Interviewer: How does a binder cover a surface where exposed hydrophobic side chains lie among charges and open loop backbone? That is the problem at this site on inositol-1-monophosphatase from Sphingomonadaceae.

The target is: MRDYRQLDSAVSGLMRSVAGAVILPRFRNLASGEIAEKSPGEIVTVADREAEERLAAGLAALDGGVRIVGEEACAADPALLRDLGRGAAWLVDPLDGTANFAAGRQPFGMIIALAVDGVVEAGWLYDPVADRMCHAIRGGGAFIGGRPLRTWPARRRRPIAALATQFMAPELRDDFHRRADGMFDRVPIPRCAAEHYPRLCLMQNDVAMFQRTLPWDHAAGALLLMEAGGRVARWDGGDYRIDDGKAGLLATASPALWEDARAALFEEAEREAVPALAVA

The starting 89-residue minibinder is: SEKLERLEKAFEEVLKKIKNKSAIKMLKMKFKTFIAIFKEKEEKGDDDYEDAKEFADYNLFLVVMRNKLTDEEIKELQKFVKELKEILN

Predicted starting complex, target first:
């Protein structure tokens, strides 16, 4: 593997360049409320496609032997989905938090991960508006703006939880929220994985729960939090692998909180790797 | 509603193109939840269907990851999800 400092400089530089050229100009148009020729949804689609294309080109220039995996790449080549855990892959989410972006609101971000044989080796989460670059290397720690990023033991009597329940059927969601309110102070989710994970690492939130866990949204953030000292795992307690065919992640800033949070949030049947909560 | 009928028709058409029985079972279960999310938004007069679109994308990912589908089956599912999103726009 290449020197991680050179890799970080190259990837973070690419992310800043693409965000500055493609993402930020379109966001400022939407945020200002200026009349545009295209709808917000069309602007998001163009930004997402152009950013993915430019990121893919830049990553290919770093190492032409590593596949690019993102929404556009998978549309063009379905084999990328089937073979996700084979060999090396760049996982790219050029614009995370698209609903926020379309509404002219923050947060939104850009996410890149490097995975080898299904295991996440490096990750970057970038907030272009804040110019906040978080990155992590497996076994090498987590960083924000180049400074070490570490969690510490939670001291809150009621842990702060951001629980992504929007994909649950309404009755299941209500029941889940009642159970969660027994232990946690729930806060609104940021609707952006690129924001969820830094908030955990900075101890702004203690717990995040996700049902929709696409690898280009979650691989980098999961690595970031674990390298910072937290824990991310599937609801059944299994390690996160990008190719494990499972849904759901539970993330905590303190590893000690993880089992208690799992027990408080999920009944036994809800912990299955293919979540029953996605059905009804 | 008109959107609901179009969504259901798109689903019926894609099922004709998938032969994998396990994938068909998953698609039926996932589409039921997709429709529940859609109806909740429609009933509230909320024309922001981004949650339903994101659910549809994730369902495609899960179906592909859990089943051995041909390239053609994956392409048909990709077309189906694109059609769902277009109907919701």
């Amino acid at each position: 593997m290449r020197d991680y400092r050179q890799l970080d400089s190259a990837v973070s530089g690419l992310m800043r360049s693409v965000a500055g050229a493609v993402i930020l100009p379109r966001f400022r148009n939407l945020a200002s409320g200026e009349i545009a020729e295209k709808s917000p949804g069309e602007i998001v689609t163009v930004a997402d496609r152009e950013a993915e294309e430019r990121l893919a080109a830049g990553l290919a220039a770093l190492d032409g032997g590593v596949r690019i995996v993102g929404e556009e790449a998978c549309a063009a080549d379905p084999a990328l989905l089937r073979d996700l855990g084979r060999g090396a892959a760049w996982l790219v989410d050029p614009l995370d938090g698209t609903a926020n972006f379309a509404a002219g609101r923050q947060p939104f971000g850009m996410i890149i991960a490097l995975a080898v044989d299904g295991v996440v080796e490096a990750g970057w989460l970038y907030d272009p508006v804040a110019d906040r670059m978080c990155h992590a290397i497996r076994g090498g720690g987590a960083f924000i703006g180049g400074r070490p990023l570490r969690t510490w033991p939670a001291r809150r009597r009621r842990p702060i939880a951001a629980l992504a329940t929007q994909f649950m059927a309404p009755e299941l969601r209500d029941d889940f929220h009642r159970r969660a309110d027994g232990m946690f102070d729930r806060v609104p989710i940021p609707r952006c994985a690129a924001e969820h994970y830094p908030r955990l690492c900075l101890m702004q939130n203690d717990v995040a729960m996700f049902q929709r866990t696409l690898p280009w949204d979650h691989a980098a953030g999961a690595l970031l939090l674990m390298e910072a000292g937290g824990r991310v795992a599937r609801w059944d307690g299994g390690d996160y692998r990008i190719d494990d065919g499972k849904a759901g992640l539970l993330a905590t800033a303190s590893p000690a909180l993880w089992e208690d949070a799992r027990a408080a949030l999920f009944e036994e049947a809800e912990r299955e790797a293919v979540p029953a909560l996605a059905v009804a | 509603s008109e959107k609901l009928e179009r969504l259901e028709k798109a689903f019926e058409e894609v099922l004709k193109k998938i032969k994998n029985k396990s994938a068909i079972k998953m698609l039926k279960m996932k589409f039921k939840t997709f429709i529940a999310i859609f109806k909740e938004k429609e009933e509230k007069g909320d024309d922001d269907y981004e949650d339903a679109k994101e659910f549809a994308d994730y369902n495609l990912f899960l179906v592909v990851m859990r089943n051995k589908l041909t390239d053609e089956e994956i392409k048909e599912l990709q077309k189906f999800v694109k059609e769902l999103k277009e109907i919701l726009n």

Designer: Every structure here is a prediction, and every effect on binding is computed from the modelled interface, not measured.

Interviewer: The first round puts E54K and F61D into binder helix 3. E54 touches target F167 and R212, while F61 lies against target L81, L84, L214 and P215. What happens?

Designer: The pair is predicted to weaken binding greatly, and no reliable pose emerges. Aspartate probably suits that hydrophobic patch poorly, though the charge reversal may contribute. The start remains the working design.

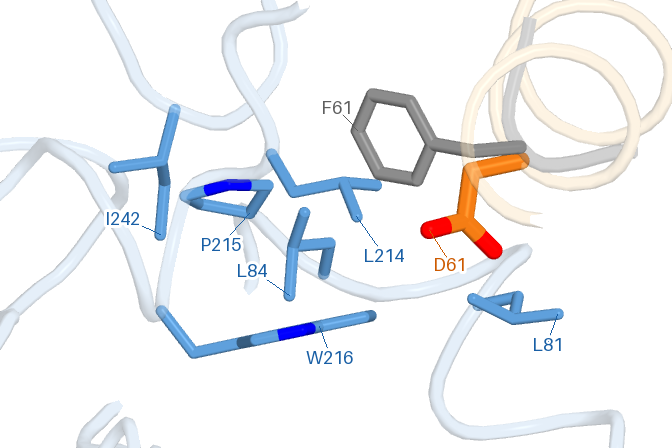
F61D overlaid on the earlier pose, with the old side chain gray, the new one orange, and target residues including L81 and L214 blue. These views use one predicted model apiece and draw its polar contacts as dashes; some don't hold up in repeat predictions, and the text doesn't count them.

Interviewer: What about T33N with Y58F? T33, on helix 2, touches target A280. Y58 rests against target R212, T213, L214 and A247, hydrogen-bonding to Q211 and T213.

Designer: The calculation strongly disfavors them. The binder cannot be placed with confidence, so contacts offer no explanation.

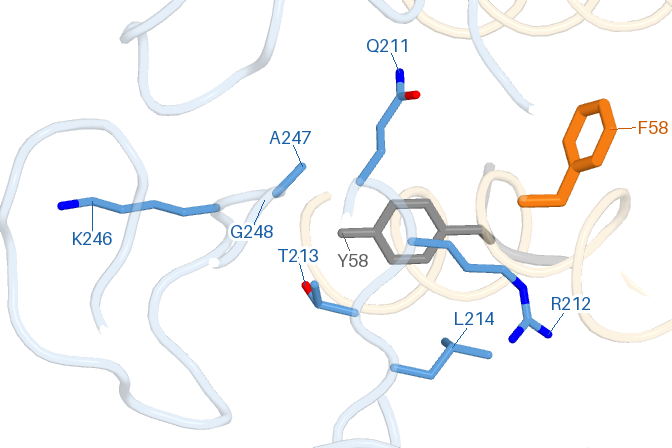
Y58F overlaid on the earlier pose beside target Q211, T213 and L214.

Interviewer: And Y58F with L62Q and R66N? L62 grazes the target loop at G245, and R66 hydrogen-bonds to that glycine's backbone.

Designer: This comes out ahead in the prediction and becomes the working design. F58 loses its hydrogen bonds but keeps its packing, while Q62 and N66 both bond to the G245 backbone. Amides plausibly suit that exposed backbone, though no edit earns individual credit.

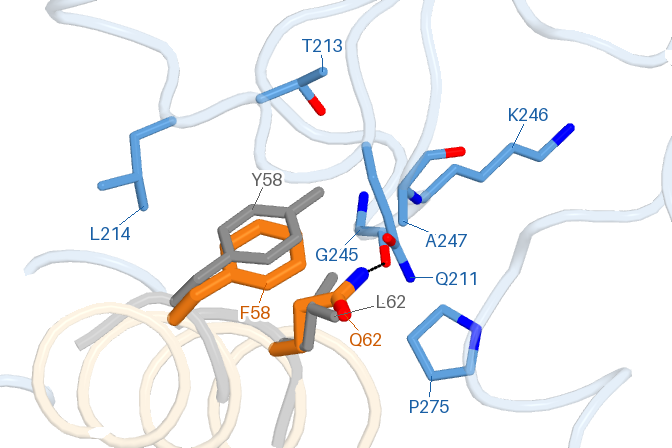
Y58F and L62Q beside target T213, L214 and G245.

Interviewer: Then E54V and L60F? E54 still meets target F167 and R212, and L60 skims target P78.

Designer: The predicted effect is strongly negative, with no trustworthy pose. Valine is a poor helix former and phenylalanine adds bulk, so either might disturb helix 3.

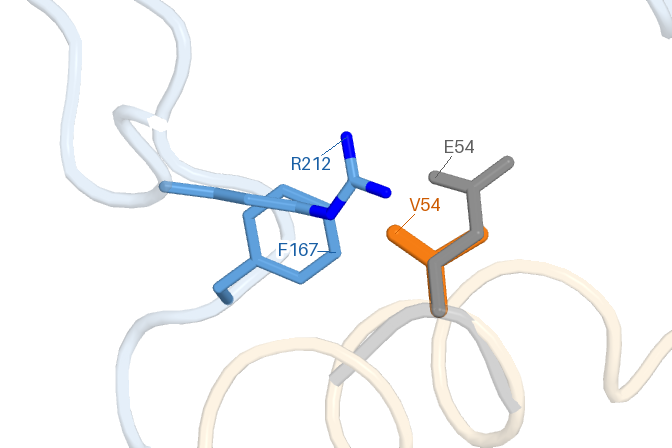
E54V overlaid on the earlier pose beside target F167 and R212.

Interviewer: How about E40W and M65K? E40, on helix 2, touches target P170 and forms a salt bridge with R173. M65, on helix 3, contacts target L81, D243 and G245.

Designer: This variant is predicted to bind far more weakly. Its placement is uncertain, but a charge beside L81 or a bulky ring beside P170 could be costly.

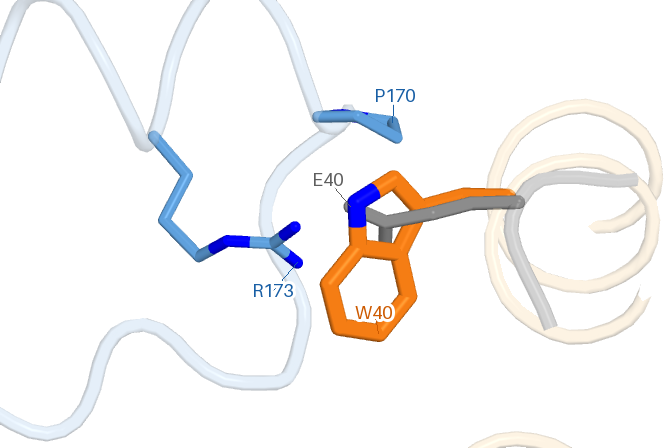
E40W overlaid on the earlier pose beside target P170 and R173.

Interviewer: Next come E54I, F61V and N66R. E54 and N66 have the same partners, and F61 now touches target C74, A75, L81, L214 and W216.

Designer: They fall far behind in the prediction. I54 still meets F167 and R212, and R66 bonds to the target's D244 backbone, but V61 reaches only L81 and L214. Valine may underfill the ring's space, though its effect is not isolated.

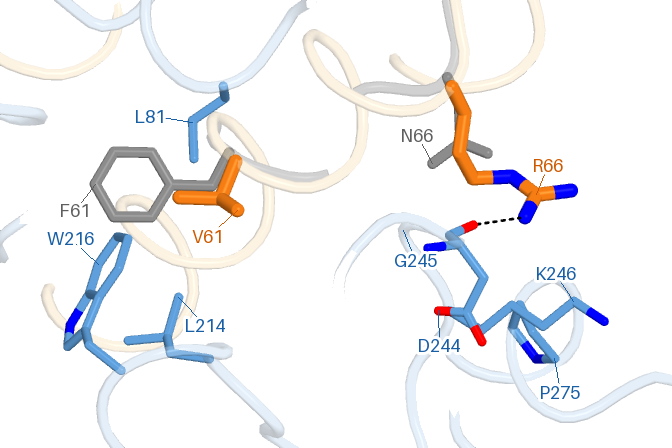
F61V and N66R beside target L81, L214, D244 and G245.

Interviewer: What of M29S and E40V? M29, on helix 2, touches target V279, and E40 pairs with R173.

Designer: Predicted binding is about unchanged, and the working design stays. The pose shifts, S29 has no steady partner, and V40 only brushes P170. The salt bridge seems dispensable.

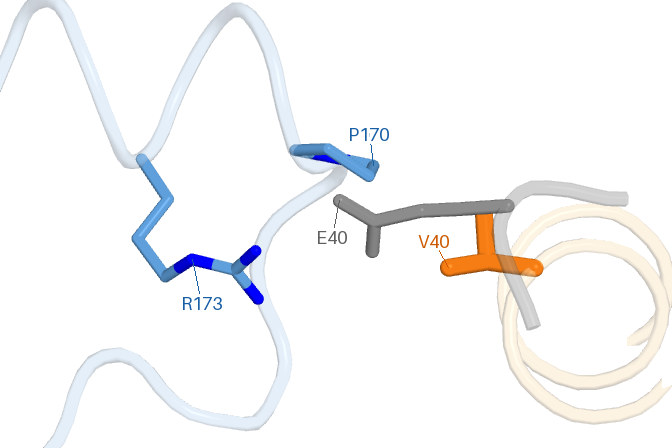
E40V beside target P170 and R173.

Interviewer: And F61R with N66H, replacing the ring beside target L81 and the amide bonded to G245?

Designer: The calculation heavily disfavors the pair. R61 gains a salt bridge with target E71, but H66 lacks the backbone bond, and binder I37 and D51 lose their links to target F167 and R191. The new charge pair apparently cannot offset those losses.

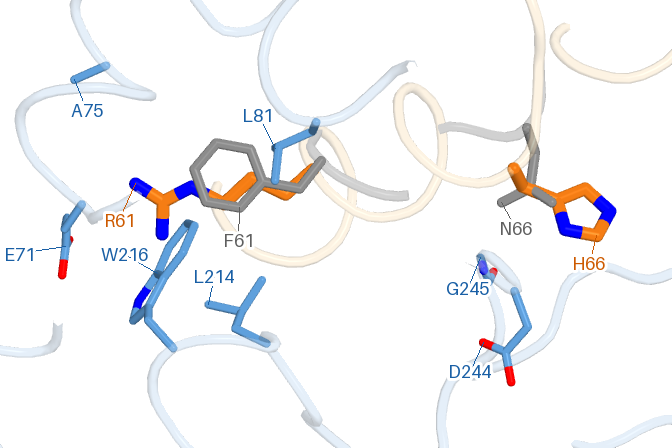
F61R and N66H beside target E71, L81 and G245.

Interviewer: Another round combines E40W, Q62Y and I74Q. E40 pairs with R173, Q62 bonds to G245, and I74, on helix 4, touches target P78.

Designer: These are predicted to weaken binding sharply. W40 and Q74 still touch P170 and P78, but the salt bridge goes, and Y62 trades its backbone bond for contact with target V279. That trade may matter, as may putting a polar group against P78.

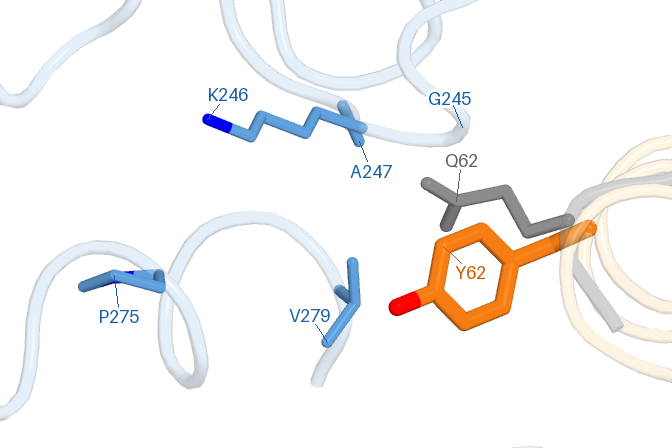
Q62Y beside target G245 and V279.

Interviewer: What does E40N do alone, at that contact with P170 and R173?

Designer: It comes out about level in the prediction and is not kept. N40 touches P170 without the salt bridge, which is cleaner evidence that the charge contributes little.

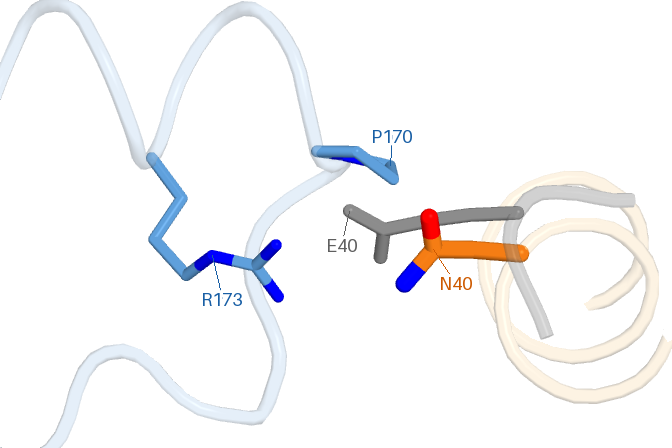
E40N beside target P170 and R173.

Interviewer: Then K25R and F61Y? K25, on helix 2, brushes target V279 and A280, and F61 occupies the patch around L81.

Designer: The predicted effect is positive, and both join the working design. R25 has no steady contact. Y61 stays on the patch, reaches target P78 and hydrogen-bonds to the A75 backbone. A ring with a polar tip plausibly helps, though the edits are not separated.

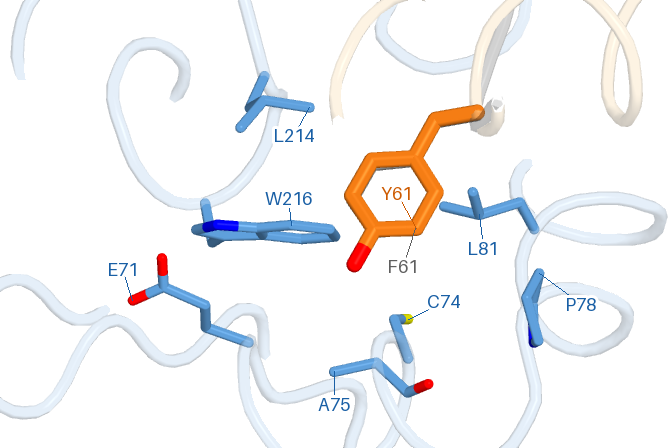
F61Y beside target A75, P78, L81 and W216.

Interviewer: How do I37F, M65I and L69E fare? I37 touches target F167, M65 spans L81 and D243, and L69, in a binder loop, makes a backbone hydrogen bond to target R82.

Designer: The variant is predicted to bind much more weakly. Without a dependable pose, the cause remains unclear.

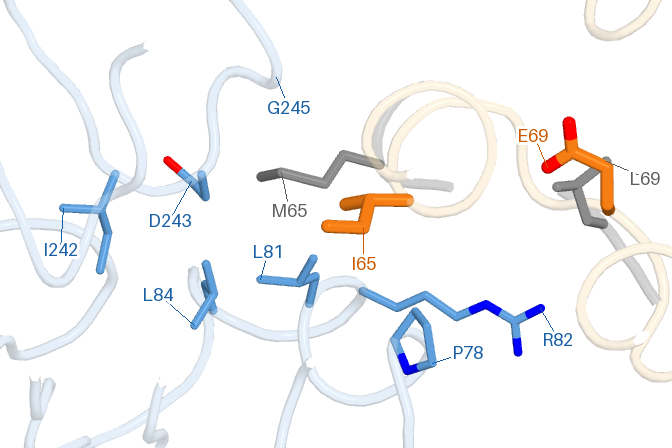
M65I and L69E overlaid on the earlier pose beside target L81, R82 and D243.

Interviewer: And F55L alone, where a helix 3 ring leans on target F167?

Designer: It is predicted to strengthen binding and is carried forward. L55 still meets F167, while binder I37, Y61 and M65 gain target M168, P215 and L84, respectively. Some other contacts go, but the smaller side chain may let the helices settle better.

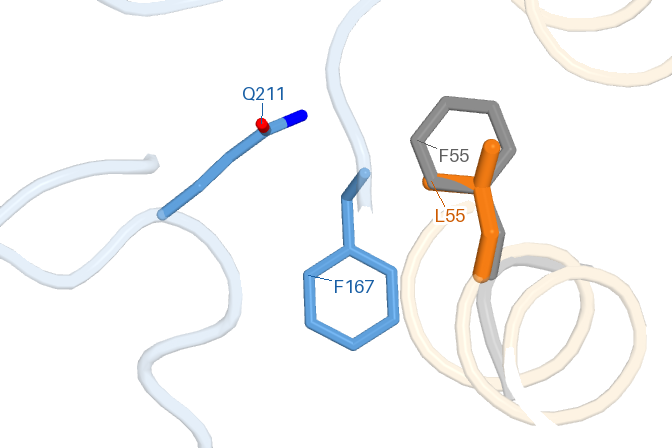
F55L beside target F167 and Q211.

Interviewer: What about T33N and E54Q? T33 now touches target A169, and E54 meets F167 and R212, with a backbone hydrogen bond to the latter.

Designer: The calculation shows no clear preference, so neither is kept. N33 bonds to the F167 backbone, and Q54 preserves glutamate's contacts, suggesting that shape matters more than negative charge there.

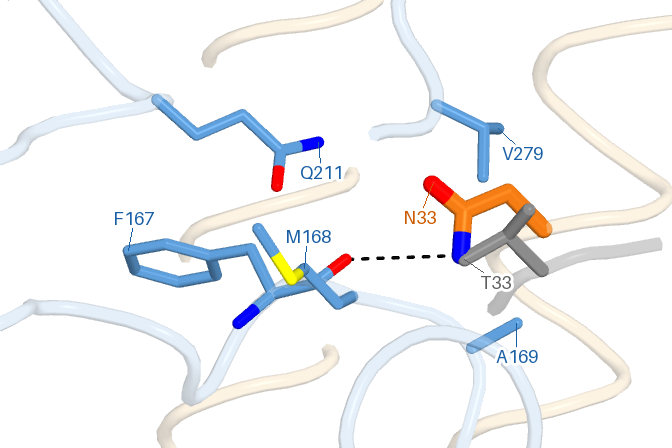
T33N beside target F167, M168 and A169.

Interviewer: Then E40R and F58V? E40 pairs with R173, and F58 covers target R212, T213, L214 and A247.

Designer: The predicted effect is large and negative. R40 finds target D174, but V58 loses T213 and A247, and binder E54 loses R212. Valine is probably too small for this surface, although R40 may share responsibility.

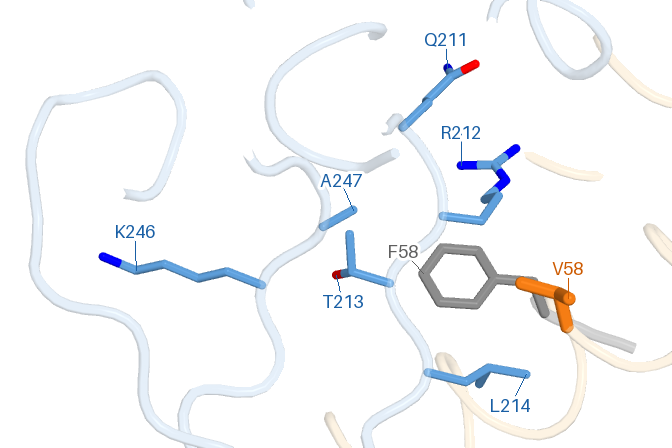
F58V beside target R212, T213, L214 and A247.

Interviewer: And A36I, where a helix 2 alanine lightly touches target A169 and P170?

Designer: It comes out behind in the prediction and is dropped. I36 only grazes P170, the pose shifts, and binder T33, I37 and E40 lose contacts with target A169, M168 and P170. The extra bulk seems to displace helix 2.

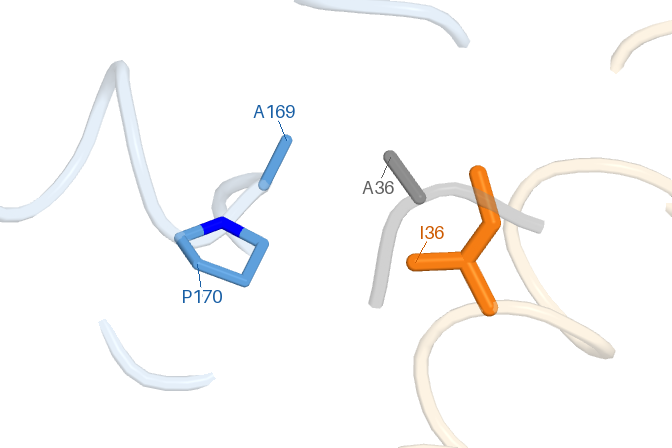
A36I beside target A169 and P170.

Interviewer: Which design ranks highest overall?

Designer: The one carrying K25R, F55L, Y58F, F61Y, L62Q and R66N, which is predicted to bind far more tightly than the start: SEKLERLEKAFEEVLKKIKNKSAIRMLKMKFKTFIAIFKEKEEKGDDDYEDAKELADFNLYQVVMNNKLTDEEIKELQKFVKELKEILN

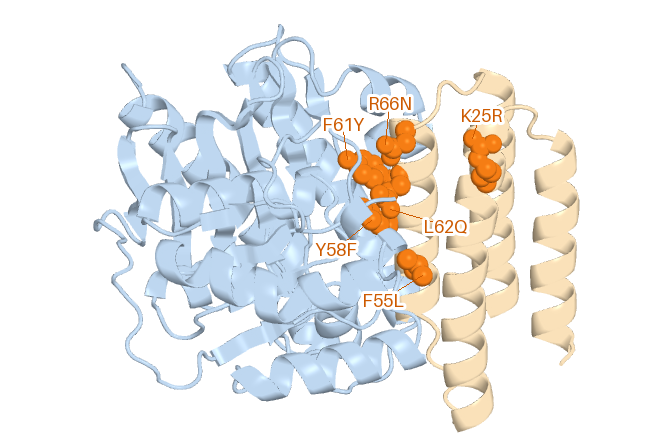
The final complex, with the target pale blue, the binder pale orange and side chains that differ from the start as orange spheres.

Interviewer: So what does this target want from a binder?

Designer: The predictions favor an interface carried by helix 3. They prefer aromatic rings at binder 58 and 61, around target L214 and L81, with methionine at 65 and amides at 62 and 66 for the G245 backbone. Around target F167, they favor leucine over phenylalanine at 55, alongside isoleucine at 37 and glutamate or glutamine at 54. Alanine is preferred to isoleucine at 36, and 40 needs no salt bridge.

They disfavor variants with charge at 61, valine at 58 or 61, branched hydrophobic residues at 54, or tryptophan at 40. Those edits always come with others, so each warning is an inference.